Q: Which surface of the target does this binder cover? The target is the BLUF domain-containing protein from Aurantimonadaceae, possibly just one domain of it, and the binder is a nanobody. Residues are numbered straight along each chain, not by an antibody scheme.
Target sequence: MLIRLTYASQIAADRDRSDIEAIVEQSRPANQRRGITGVLAFHDGRIMQILEGPEREVLALYERIRMDDRHHGVVELQRETIDVVQFERWGMTSRPLADVLLMVDGY
Starting nanobody: QVQLVESGGGLVQSGDSLRLSCTASGRTDGLRVMGWYRQAPGKRRELVADITRSGNTKYADSVKGRFTISRDNTKDTVYLQMNSLKPEDTAVYYCNAFILRDFEHYWGKGTQVTVSS

Predicted complex (target, then binder):
């Protein structure tokens, strides 16, 4: 079963964009093996990420993300079952925060 | 800009039930997630449960099966039904709301829950 999970958080005070980029690159091989794709936005310390993939793998990744001390205030905004992944690019891609906000269902 | 007011805390015995409520007021457009955190003396604040506007819930493992979170979107109110309370549940319970428009968490002042054995 495939899901899409969206969360928001705030970067830790002693971290910056290069730390986020490094995490994305470090995580790419594992995400590829697990069938996880998505989009990440970072703007002015604000983090928003959409994760898509097999439910078990996405939830396991999200739990590790929640425990990561490089950010705080992690909140799950949306979780839905999907038939087809939307982010067909291999791995995790970066997008402007405004673009990712438009992907979040406001209804 | 957003105020959260909790109610329903108190002193109860082990095995009792309590129901907490929290109402958000002010600029609540974009109110995406409401929930409850708790903090016992000498411990860090931890998530107890939260609920999205669409009804998706998450619970801490320690409260699953005993606590139920629910939400009334017409009143911007979240409830926490706490059954089978244990002394380990003793803490100050804080209401939390995440407003996506502000990209901010807002906090209540907290309500004390004390469970005696």
């Amino acid at each position: 079963m495939l899901i899409r999970l969206t969360y928001a958080s705030q970067i830790a005070a002693d971290r910056d964009r290069s730390d986020i980029e490094a995490i994305v690159e470090q995580s790419r091989p594992a995400n590829q093996r697990r069938g996880i794709t998505g989009v990440l936005a970072f703007h002015d310390g604000r983090i928003m990420q959409i994760l898509e993939g097999p439910e078990r793998e996405v939830l396991a990744l999200y739990e590790r993300i929640r425990m990561d001390d490089r950010h705080h205030g992690v909140v799950e905004l949306q979780r839905e079952t999907i038939d087809v992944v939307q982010f067909e690019r291999w791995g995790m891609t970066s997008r402007p925060l405004a673009d990712v906000l438009l992907m979040v269902d406001g209804y | 800009q957003v105020q959260l007011v909790e109610s329903g805390g108190g002193l109860v015995q082990s095995g009792d039930s309590l129901r907490l409520s929290c109402t958000a007021s002010g600029r609540t457009d974009g109110l995406r997630v409401m929930g409850w955190y708790r903090q016992a003396p000498g411990k860090r604040r931890e998530l107890v449960a939260d609920i999205t506007r669409s009804g998706n819930t998450k619970y801490a493992d320690s409260v699953k099966g005993r606590f139920t979170i629910s939400r009334d979107n017409t009143k911007d109110t979240v409830y926490l039904q706490m059954n089978s309370l244990k002394p380990e549940d003793t803490a100050v319970y804080y209401c939390n709301a995440f407003i996506l428009r502000d990209f901010e968490h807002y906090w209540g002042k907290g309500t004390q829950v004390t469970v005696s054995s």

A: It covers a mostly greasy patch of strands, with target residues A8, I47, M48, V75 and L77 at its heart and L101, V104 and Y107 alongside. Charged target residues ring it: R46, R66, R79, E76 and D105. BLUF domains are known as flavin-binding sensors of blue light. In the starting nanobody, F98, L100 and F103 of CDR3 supply most of the greasy contact, R32 and V33 of CDR1 reach L77, and K58 of CDR2 sits by R66. The structures and the binding outcomes we discuss all come from models; no experiment has checked any of them.

Q: Does the K58R mutant, with its swap in CDR2, lose affinity for the target?

A: Yes, a loss of affinity is predicted. In the parent sequence, K58 forms a salt bridge with target E63 and lies against target R66, despite their like charges. R58 loses the salt bridge and the packing, and gains a hydrogen bond to the backbone of V74. The swap keeps a positive charge near R66 while giving up the partner that offset it, which probably explains the drop. The parent sequence stays as it is.

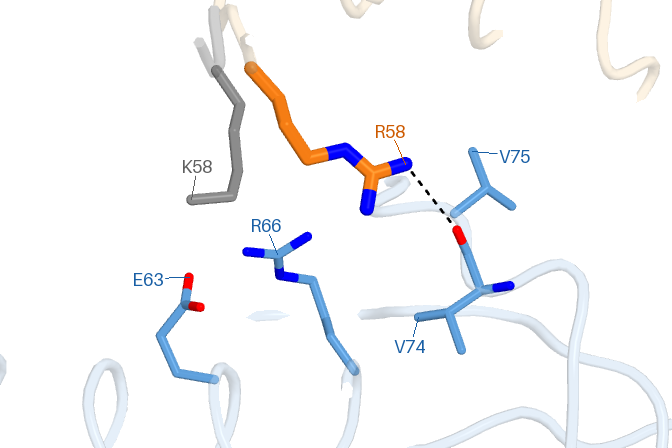
K58R beside target residues E63, R66, V74 and V75, with the old side chain in gray, the new one in orange and the target's residues in blue. Here and below, any dashes link polar atoms that lie close in one sampled model; the description keeps to bonds found in a majority of the models.

Q: Would ordering N56Y plus F98K, one swap in CDR2 and one in CDR3, give me a better binder than I have now?

A: No, a much worse binder is predicted. N56 only grazes target R79, but F98 is buried against A8, V75 and L77. The mutant can't be placed reliably on the target, so its new contacts are unknown. A charged lysine is a poor match for that greasy surface, a likely reason for the loss, though the swaps aren't tested apart. Neither is kept.

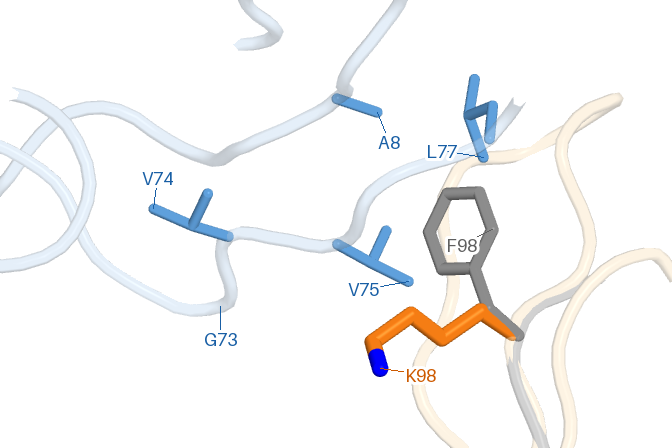
F98K laid onto the earlier design's pose, near target residues A8, G73, V74, V75 and L77.

Q: What's the combination R32A, V33T, T52S and K58L likely to do to binding? That's two swaps in CDR1 and two in CDR2.

A: Likely enhance it, by a clear margin in the predictions. A32 gives up R32's packing on L77 and its hydrogen bond to the backbone of D105, and touches Y107 instead. T33 keeps V75, loses L77 and bonds to the backbone of E76. S52, like T52 before it, makes only slight contact. L58 still packs on R66 but no longer brings a like charge there, which may help, although the salt bridge to E63 goes too. Nearby, L100 now reaches L77 and N56 hydrogen-bonds to E76. No single swap can take the credit, and all four enter the parent sequence.

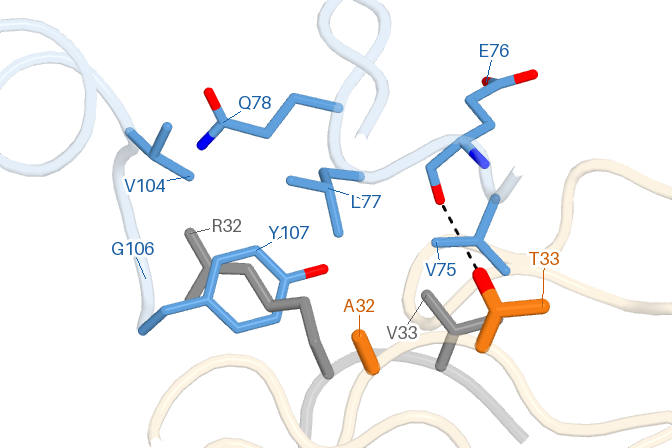
R32A and V33T near target residues V75, E76, L77, Q78, V104, G106 and Y107.

Q: If F98N and H105Y, both in CDR3, were the only differences from the parent sequence, would binding remain the same?

A: No, it would decrease sharply, according to the predictions. F98 fills the greasy spot formed by A8, V75 and L77, while H105 packs on G73 and hydrogen-bonds to its backbone. With both replaced, the model finds no dependable placement. Polar asparagine is ill suited to F98's surroundings, a plausible cause, but the share due to H105Y is unknown. The parent sequence is unchanged.

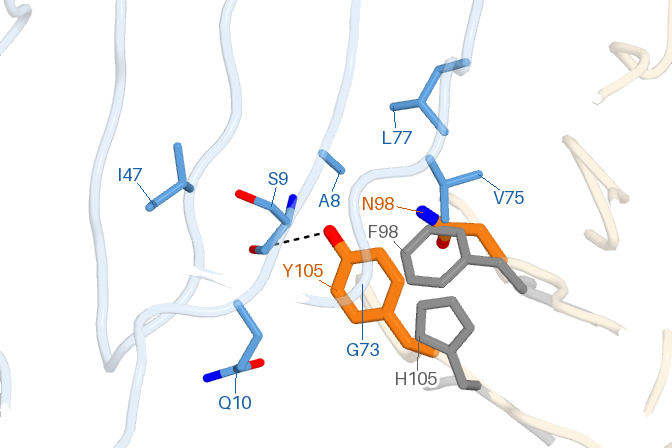
H105Y and F98N near target residues A8, S9, Q10, I47, G73, V75 and L77.

Q: Is the F98W mutant worth pursuing for binding?

A: No, it is predicted to bind far worse. W98 is still aromatic and still packs on A8 and L77, but it loses V75, and the whole nanobody shifts on the target. Contacts from A32 and R53 to Y107 disappear, as does the N56 bond to E76. A new salt bridge between binder E104 and target R46 doesn't make up for this. Tryptophan is probably too bulky for the space phenylalanine fills. F98 stays.

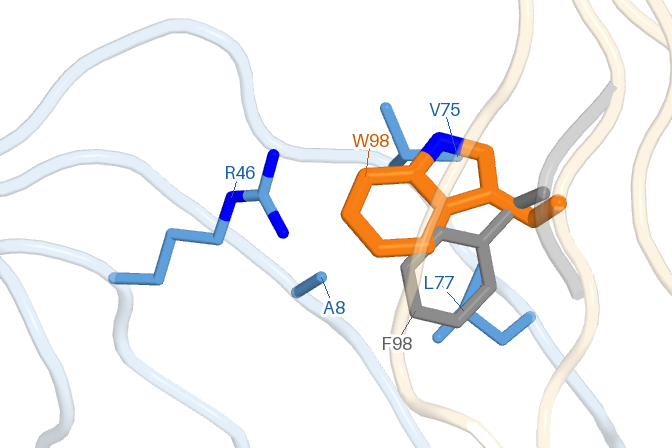
F98W, with the old binder laid onto the new pose, near target residues A8, R46, V75 and L77.

Q: Does the F103L mutant, also changed in CDR3, lose affinity for the target?

A: Yes, a large loss is predicted. F103 packs on A8, R46 and M48. L103 keeps R46, adds L97 and drops the other two, while its own backbone hydrogen-bonds to R46. L100 also lets go of L77, and H105 moves from G73 to V75. Leucine is greasy but smaller and not aromatic, so it likely covers this surface less well. The parent sequence keeps F103.

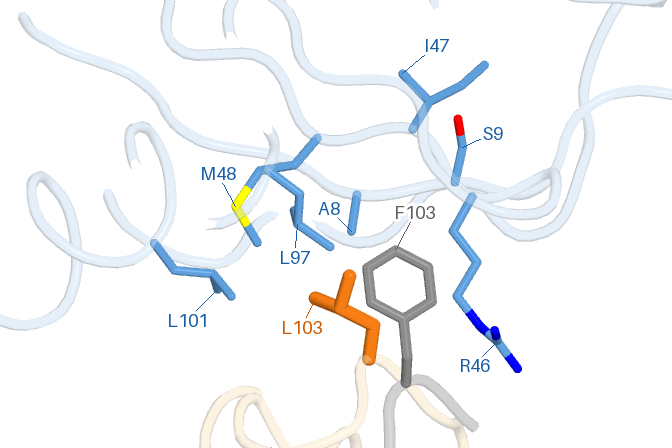
F103L near target residues A8, S9, R46, I47, M48, L97 and L101.

Q: Would ordering A32K, a single swap in CDR1, give me a better binder than I have now?

A: Yes, a better binder is predicted. A32 only touches Y107. K32 packs on L77 and hydrogen-bonds to the backbone of D105, while L100 gains M48 and H105 gains V75. The R53 contact with Y107 and the N56 bond to E76 are lost. A long, positively charged side chain probably suits this spot because it can lie along L77 and still reach the acidic D105. As this is the only swap, the gain belongs to it, and K32 joins the parent sequence.

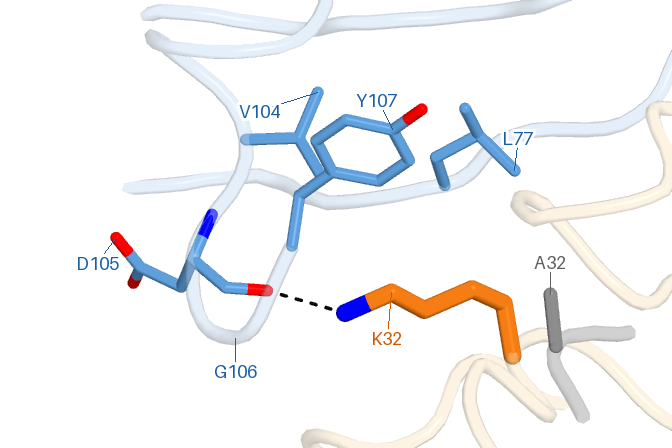
A32K near target residues L77, V104, D105, G106 and Y107.

Q: What's T33V with S52N, one swap in CDR1 and one in CDR2, likely to do to binding?

A: Likely enhance it again, by a clear predicted margin. T33 packs on V75 and bonds to the backbone of E76; V33 gives up that bond but packs on both V75 and L77. S52 barely reaches the target, whereas N52 hydrogen-bonds to the E76 backbone and packs on L77. The pair seems to divide the work sensibly, with a greasy side chain on the greasy residues and a polar one on the backbone. Their separate effects aren't known. Both are carried forward, though H105 loses V75.

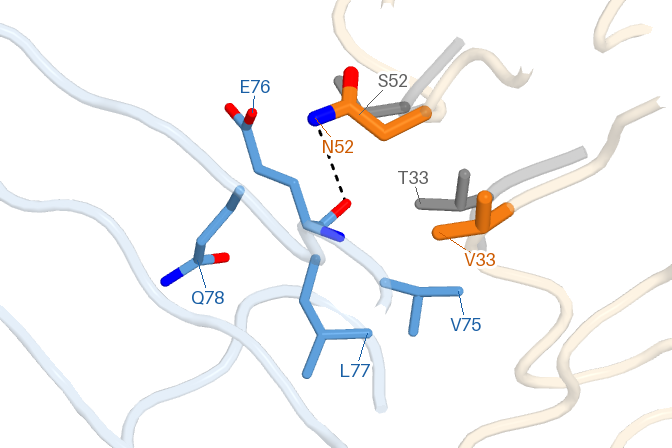
T33V and S52N near target residues V75, E76, L77 and Q78.

Q: If N56R and L58V in CDR2 and L100N and F103L in CDR3 were the only differences from the parent sequence, would binding remain the same?

A: No, the predictions say it would decrease sharply. In the parent sequence, N56 packs on R79, L58 on R66, and F103 on A8, R46 and M48. L100 touches M48, L77, L101, V104 and Y107. No trustworthy pose emerges for the mutant. Putting polar asparagine among L100's greasy neighbours is a likely problem, and N56R brings a positive charge towards R79, but the blame can't be divided. None of the four is kept.

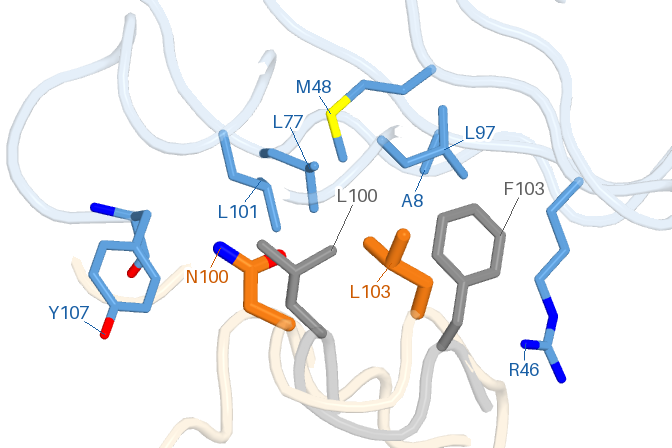
F103L and L100N near target residues A8, R46, M48, L77, L97, L101 and Y107.

Q: Is the H105F mutant, a lone CDR3 swap, worth pursuing for binding?

A: No, it is predicted to bind far worse. H105 packs on G73 and hydrogen-bonds to its backbone. F105 turns to Q10 and V75 instead, and N56 loses its packing on R79. Phenylalanine's side chain can't form that hydrogen bond, which probably costs more than the new greasy contact returns. H105 remains in the parent sequence.

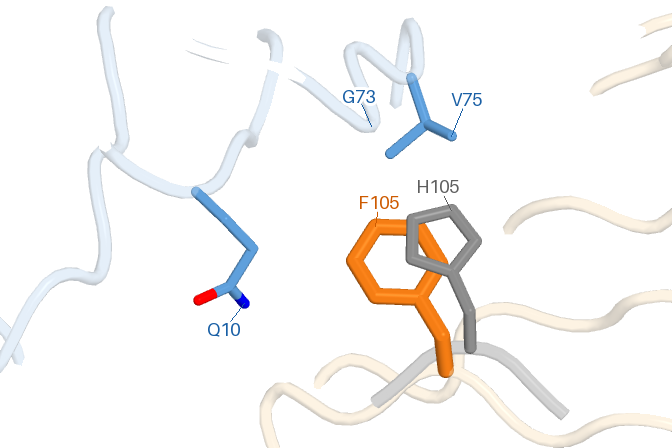
H105F near target residues Q10, G73 and V75.

Q: Does the mutant carrying F98Y and F103L, both in CDR3, lose affinity for the target?

A: Yes, a plain loss is predicted, though not a drastic one. Y98 keeps F98's contacts with A8, V75 and L77. L103 holds on to R46, with its backbone hydrogen-bonding there, but loses A8 and M48, and L100 lets go of M48 and L77. The smaller, non-aromatic leucine is the likelier weak point, but F98Y isn't tested alone. The parent sequence stands.

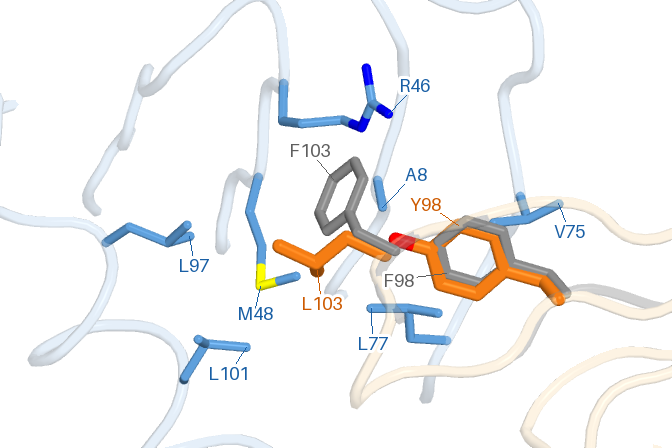
F103L and F98Y near target residues A8, R46, M48, V75, L77, L97 and L101.

Q: Would ordering F98L on its own give me a better binder than I have now?

A: No, a much worse binder is predicted. F98 packs on A8, V75 and L77, and with leucine there the model no longer places the nanobody with any certainty. Leucine is greasy too, so greasiness alone doesn't seem to be enough; the larger aromatic ring probably matters. F98 is retained.

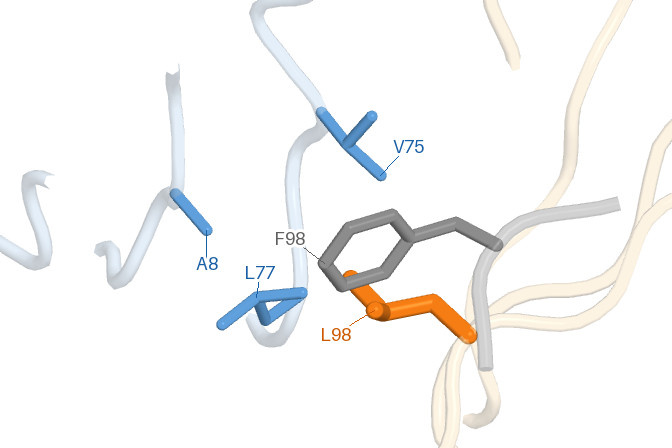
F98L near target residues A8, V75 and L77.

Q: What's the set K32F, L58W, L100M and F103Q likely to do to binding? It touches all three CDRs.

A: Likely diminish it, and heavily, in the predictions. F32 still packs on L77 and gains V104, G106 and Y107, but loses the bond to the D105 backbone. W58 stays on R66, and M100 keeps most of L100's contacts, though not V104. Q103 holds R46, partly through its backbone, and loses A8 and M48. New salt bridges from binder D50 to R66 and from binder E104 to R46 don't rescue it. Polar glutamine in place of an aromatic is a likely contributor, but the swaps come as a set. None is adopted.

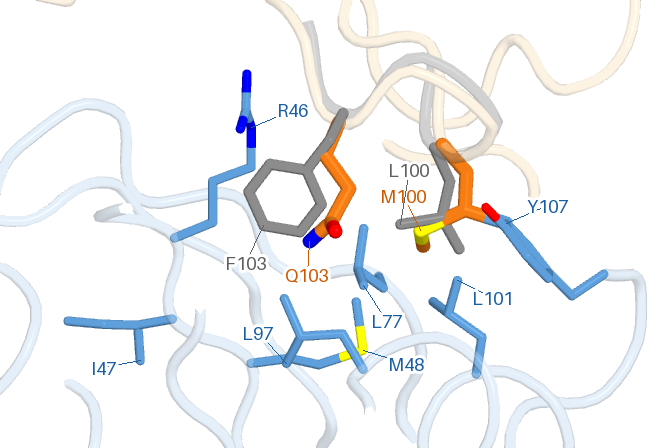
L100M and F103Q near target residues R46, I47, M48, L77, L97, L101 and Y107.

Q: If K32A, N52T, N56S and H105F were the only differences from the parent sequence, would binding remain the same?

A: No, a steep decrease is predicted. K32 and N52 both pack on L77 and hydrogen-bond to the target's backbone, at D105 and E76 respectively. N56 packs on R79, and H105 bonds to the G73 backbone. The mutant has no reliable pose to compare. H105F is also strongly unfavourable by itself, so it may account for much of this; what the others add can't be told. The parent sequence is untouched.

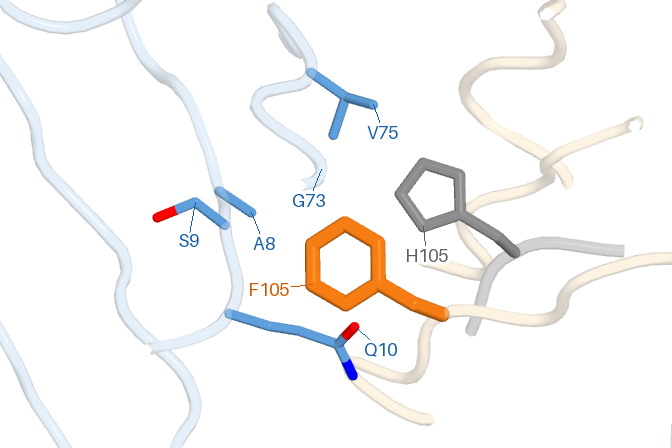
H105F near target residues A8, S9, Q10, G73 and V75.

Q: Is the mutant with K32D and V33L in CDR1 and L100F and H105R in CDR3 worth pursuing for binding?

A: No, it is predicted to bind far worse. K32 packs on L77 and bonds to the D105 backbone, V33 covers V75 and L77, L100 sits among M48, L77, L101, V104 and Y107, and H105 holds G73. The model can't settle on a placement once all four change. K32D sets a negative charge near acidic D105, a likely source of repulsion, but it isn't isolated. All four are dropped.

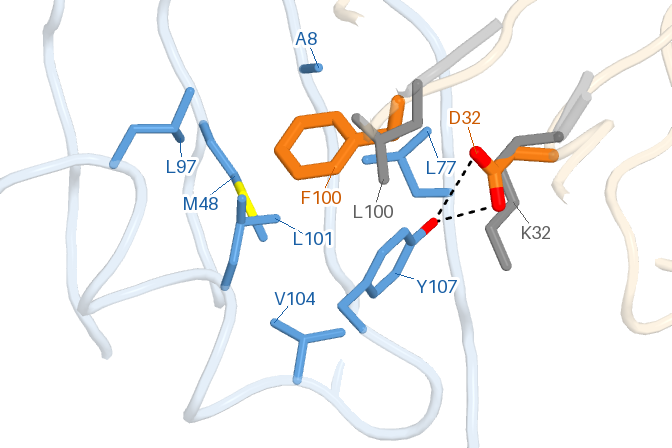
L100F and K32D near target residues A8, M48, L77, L97, L101, V104 and Y107.

Q: Does the K32R and L100F mutant, with one swap in CDR1 and one in CDR3, lose affinity for the target?

A: Yes, a large loss is predicted. R32 still packs on L77 and now forms a salt bridge with D105, so its contacts look sound. F100 keeps M48, L77 and L101 but exchanges V104 and Y107 for L97 and A98, and neighbouring F103 loses M48. The bulkier ring at 100 may be what disturbs CDR3, though the swaps aren't separated. Both are left out.

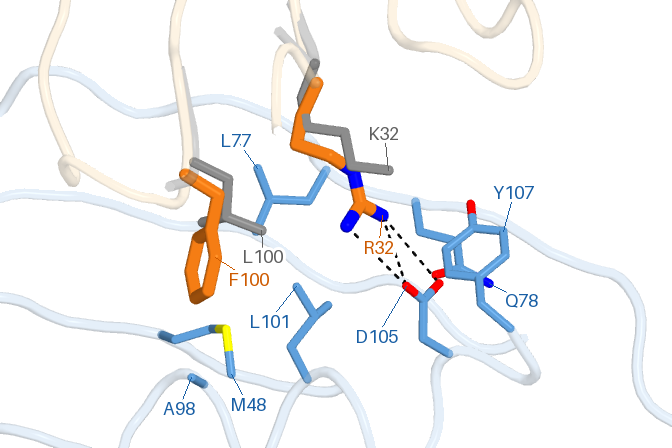
L100F and K32R near target residues M48, L77, Q78, A98, L101, D105 and Y107.

Q: Would ordering L100Y with F103Y, both in CDR3, give me a better binder than I have now?

A: No, a much worse binder is predicted. The contacts don't explain why. Y100 touches everything L100 does, and Y103 keeps A8 and R46, adds S9 and hydrogen-bonds to the backbones of S9 and I47, losing only M48. Placing polar hydroxyls in a greasy region may carry a cost the contacts don't show. The parent sequence keeps L100 and F103.

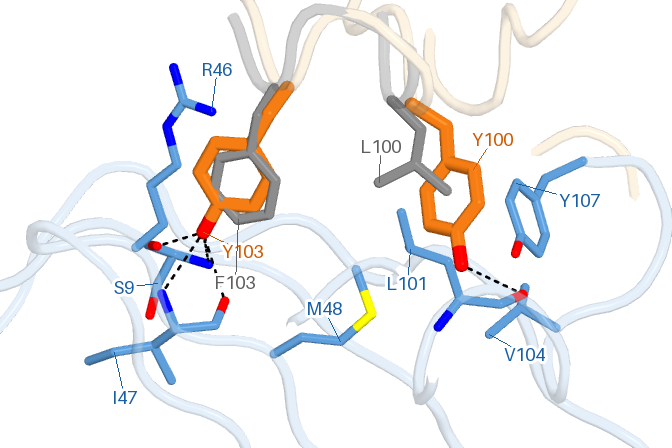
F103Y and L100Y near target residues S9, R46, I47, M48, L101, V104 and Y107.

Q: What's F98L together with L100W, again in CDR3, likely to do to binding?

A: Likely diminish it severely, by prediction. F98 covers A8, V75 and L77, and L100 fills the space among M48, L77, L101, V104 and Y107. No dependable pose comes out for the mutant. F98L is just as unfavourable alone, so the loss of the aromatic ring probably weighs here too; L100W's own effect remains unknown. Neither swap is kept.

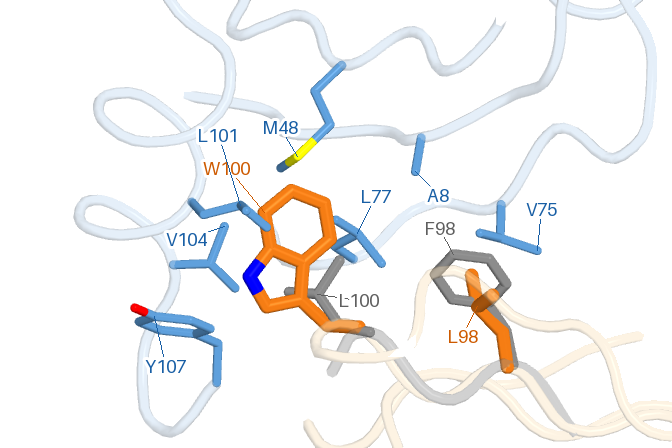
L100W and F98L laid onto the earlier design's pose, near target residues A8, M48, V75, L77, L101, V104 and Y107.

Q: So which sequence is the best overall, and how does it differ from the start?

A: It is the parent sequence as it stands after T33V and S52N. Compared with the start it carries R32K, T52N and K58L; position 33 is back to its original valine. Its predicted binding is far stronger than the starting design's, and its pose is modelled with confidence.
Final nanobody: QVQLVESGGGLVQSGDSLRLSCTASGRTDGLKVMGWYRQAPGKRRELVADINRSGNTLYADSVKGRFTISRDNTKDTVYLQMNSLKPEDTAVYYCNAFILRDFEHYWGKGTQVTVSS

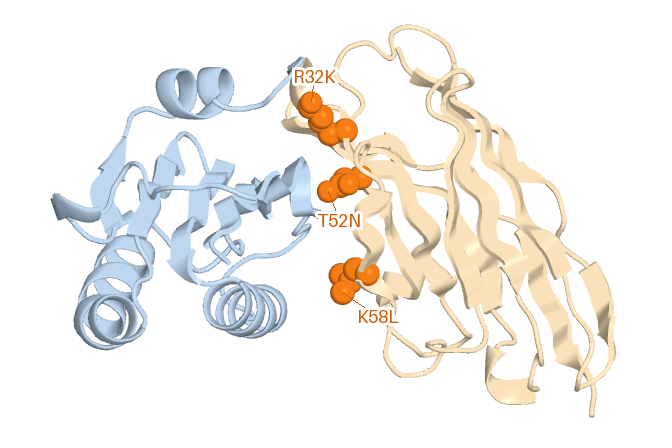
The whole final complex, with the target in pale blue, the binder in pale orange and the side chains that differ from the start as orange spheres.

Q: What does this target want from a binder, then?

A: The predictions favor a greasy CDR3 core framed by a few well-placed polar contacts. Position 98 wants phenylalanine against A8, V75 and L77: lysine, asparagine, leucine and tryptophan all go with large losses, and tyrosine keeps the contacts but is unproven alone. Position 103 also favors phenylalanine, since leucine alone is costly, and tyrosine and glutamine appear only in losing combinations. At 100, leucine suits the pocket around M48, L77, L101, V104 and Y107; every replacement tried there fails, but always alongside other swaps.

Around that core, histidine at 105 is worth keeping for its hydrogen bond to the G73 backbone. Lysine at 32 clearly beats alanine, reaching both L77 and the D105 backbone, while arginine there is unresolved. Valine at 33 and asparagine at 52 do well as a pair, covering V75 and L77 and bonding to the E76 backbone. At 58, leucine on R66 belongs to a winning set, whereas arginine is unfavourable. Asparagine at 56 is best left alone, though its replacements are never tested singly.

What to avoid is charge or polarity in the greasy centre, extra bulk at 98, and more positive charge beside R66. It's also unwise to trust a new salt bridge or a full set of contacts by itself, because several mutants have them and are still predicted to bind much worse.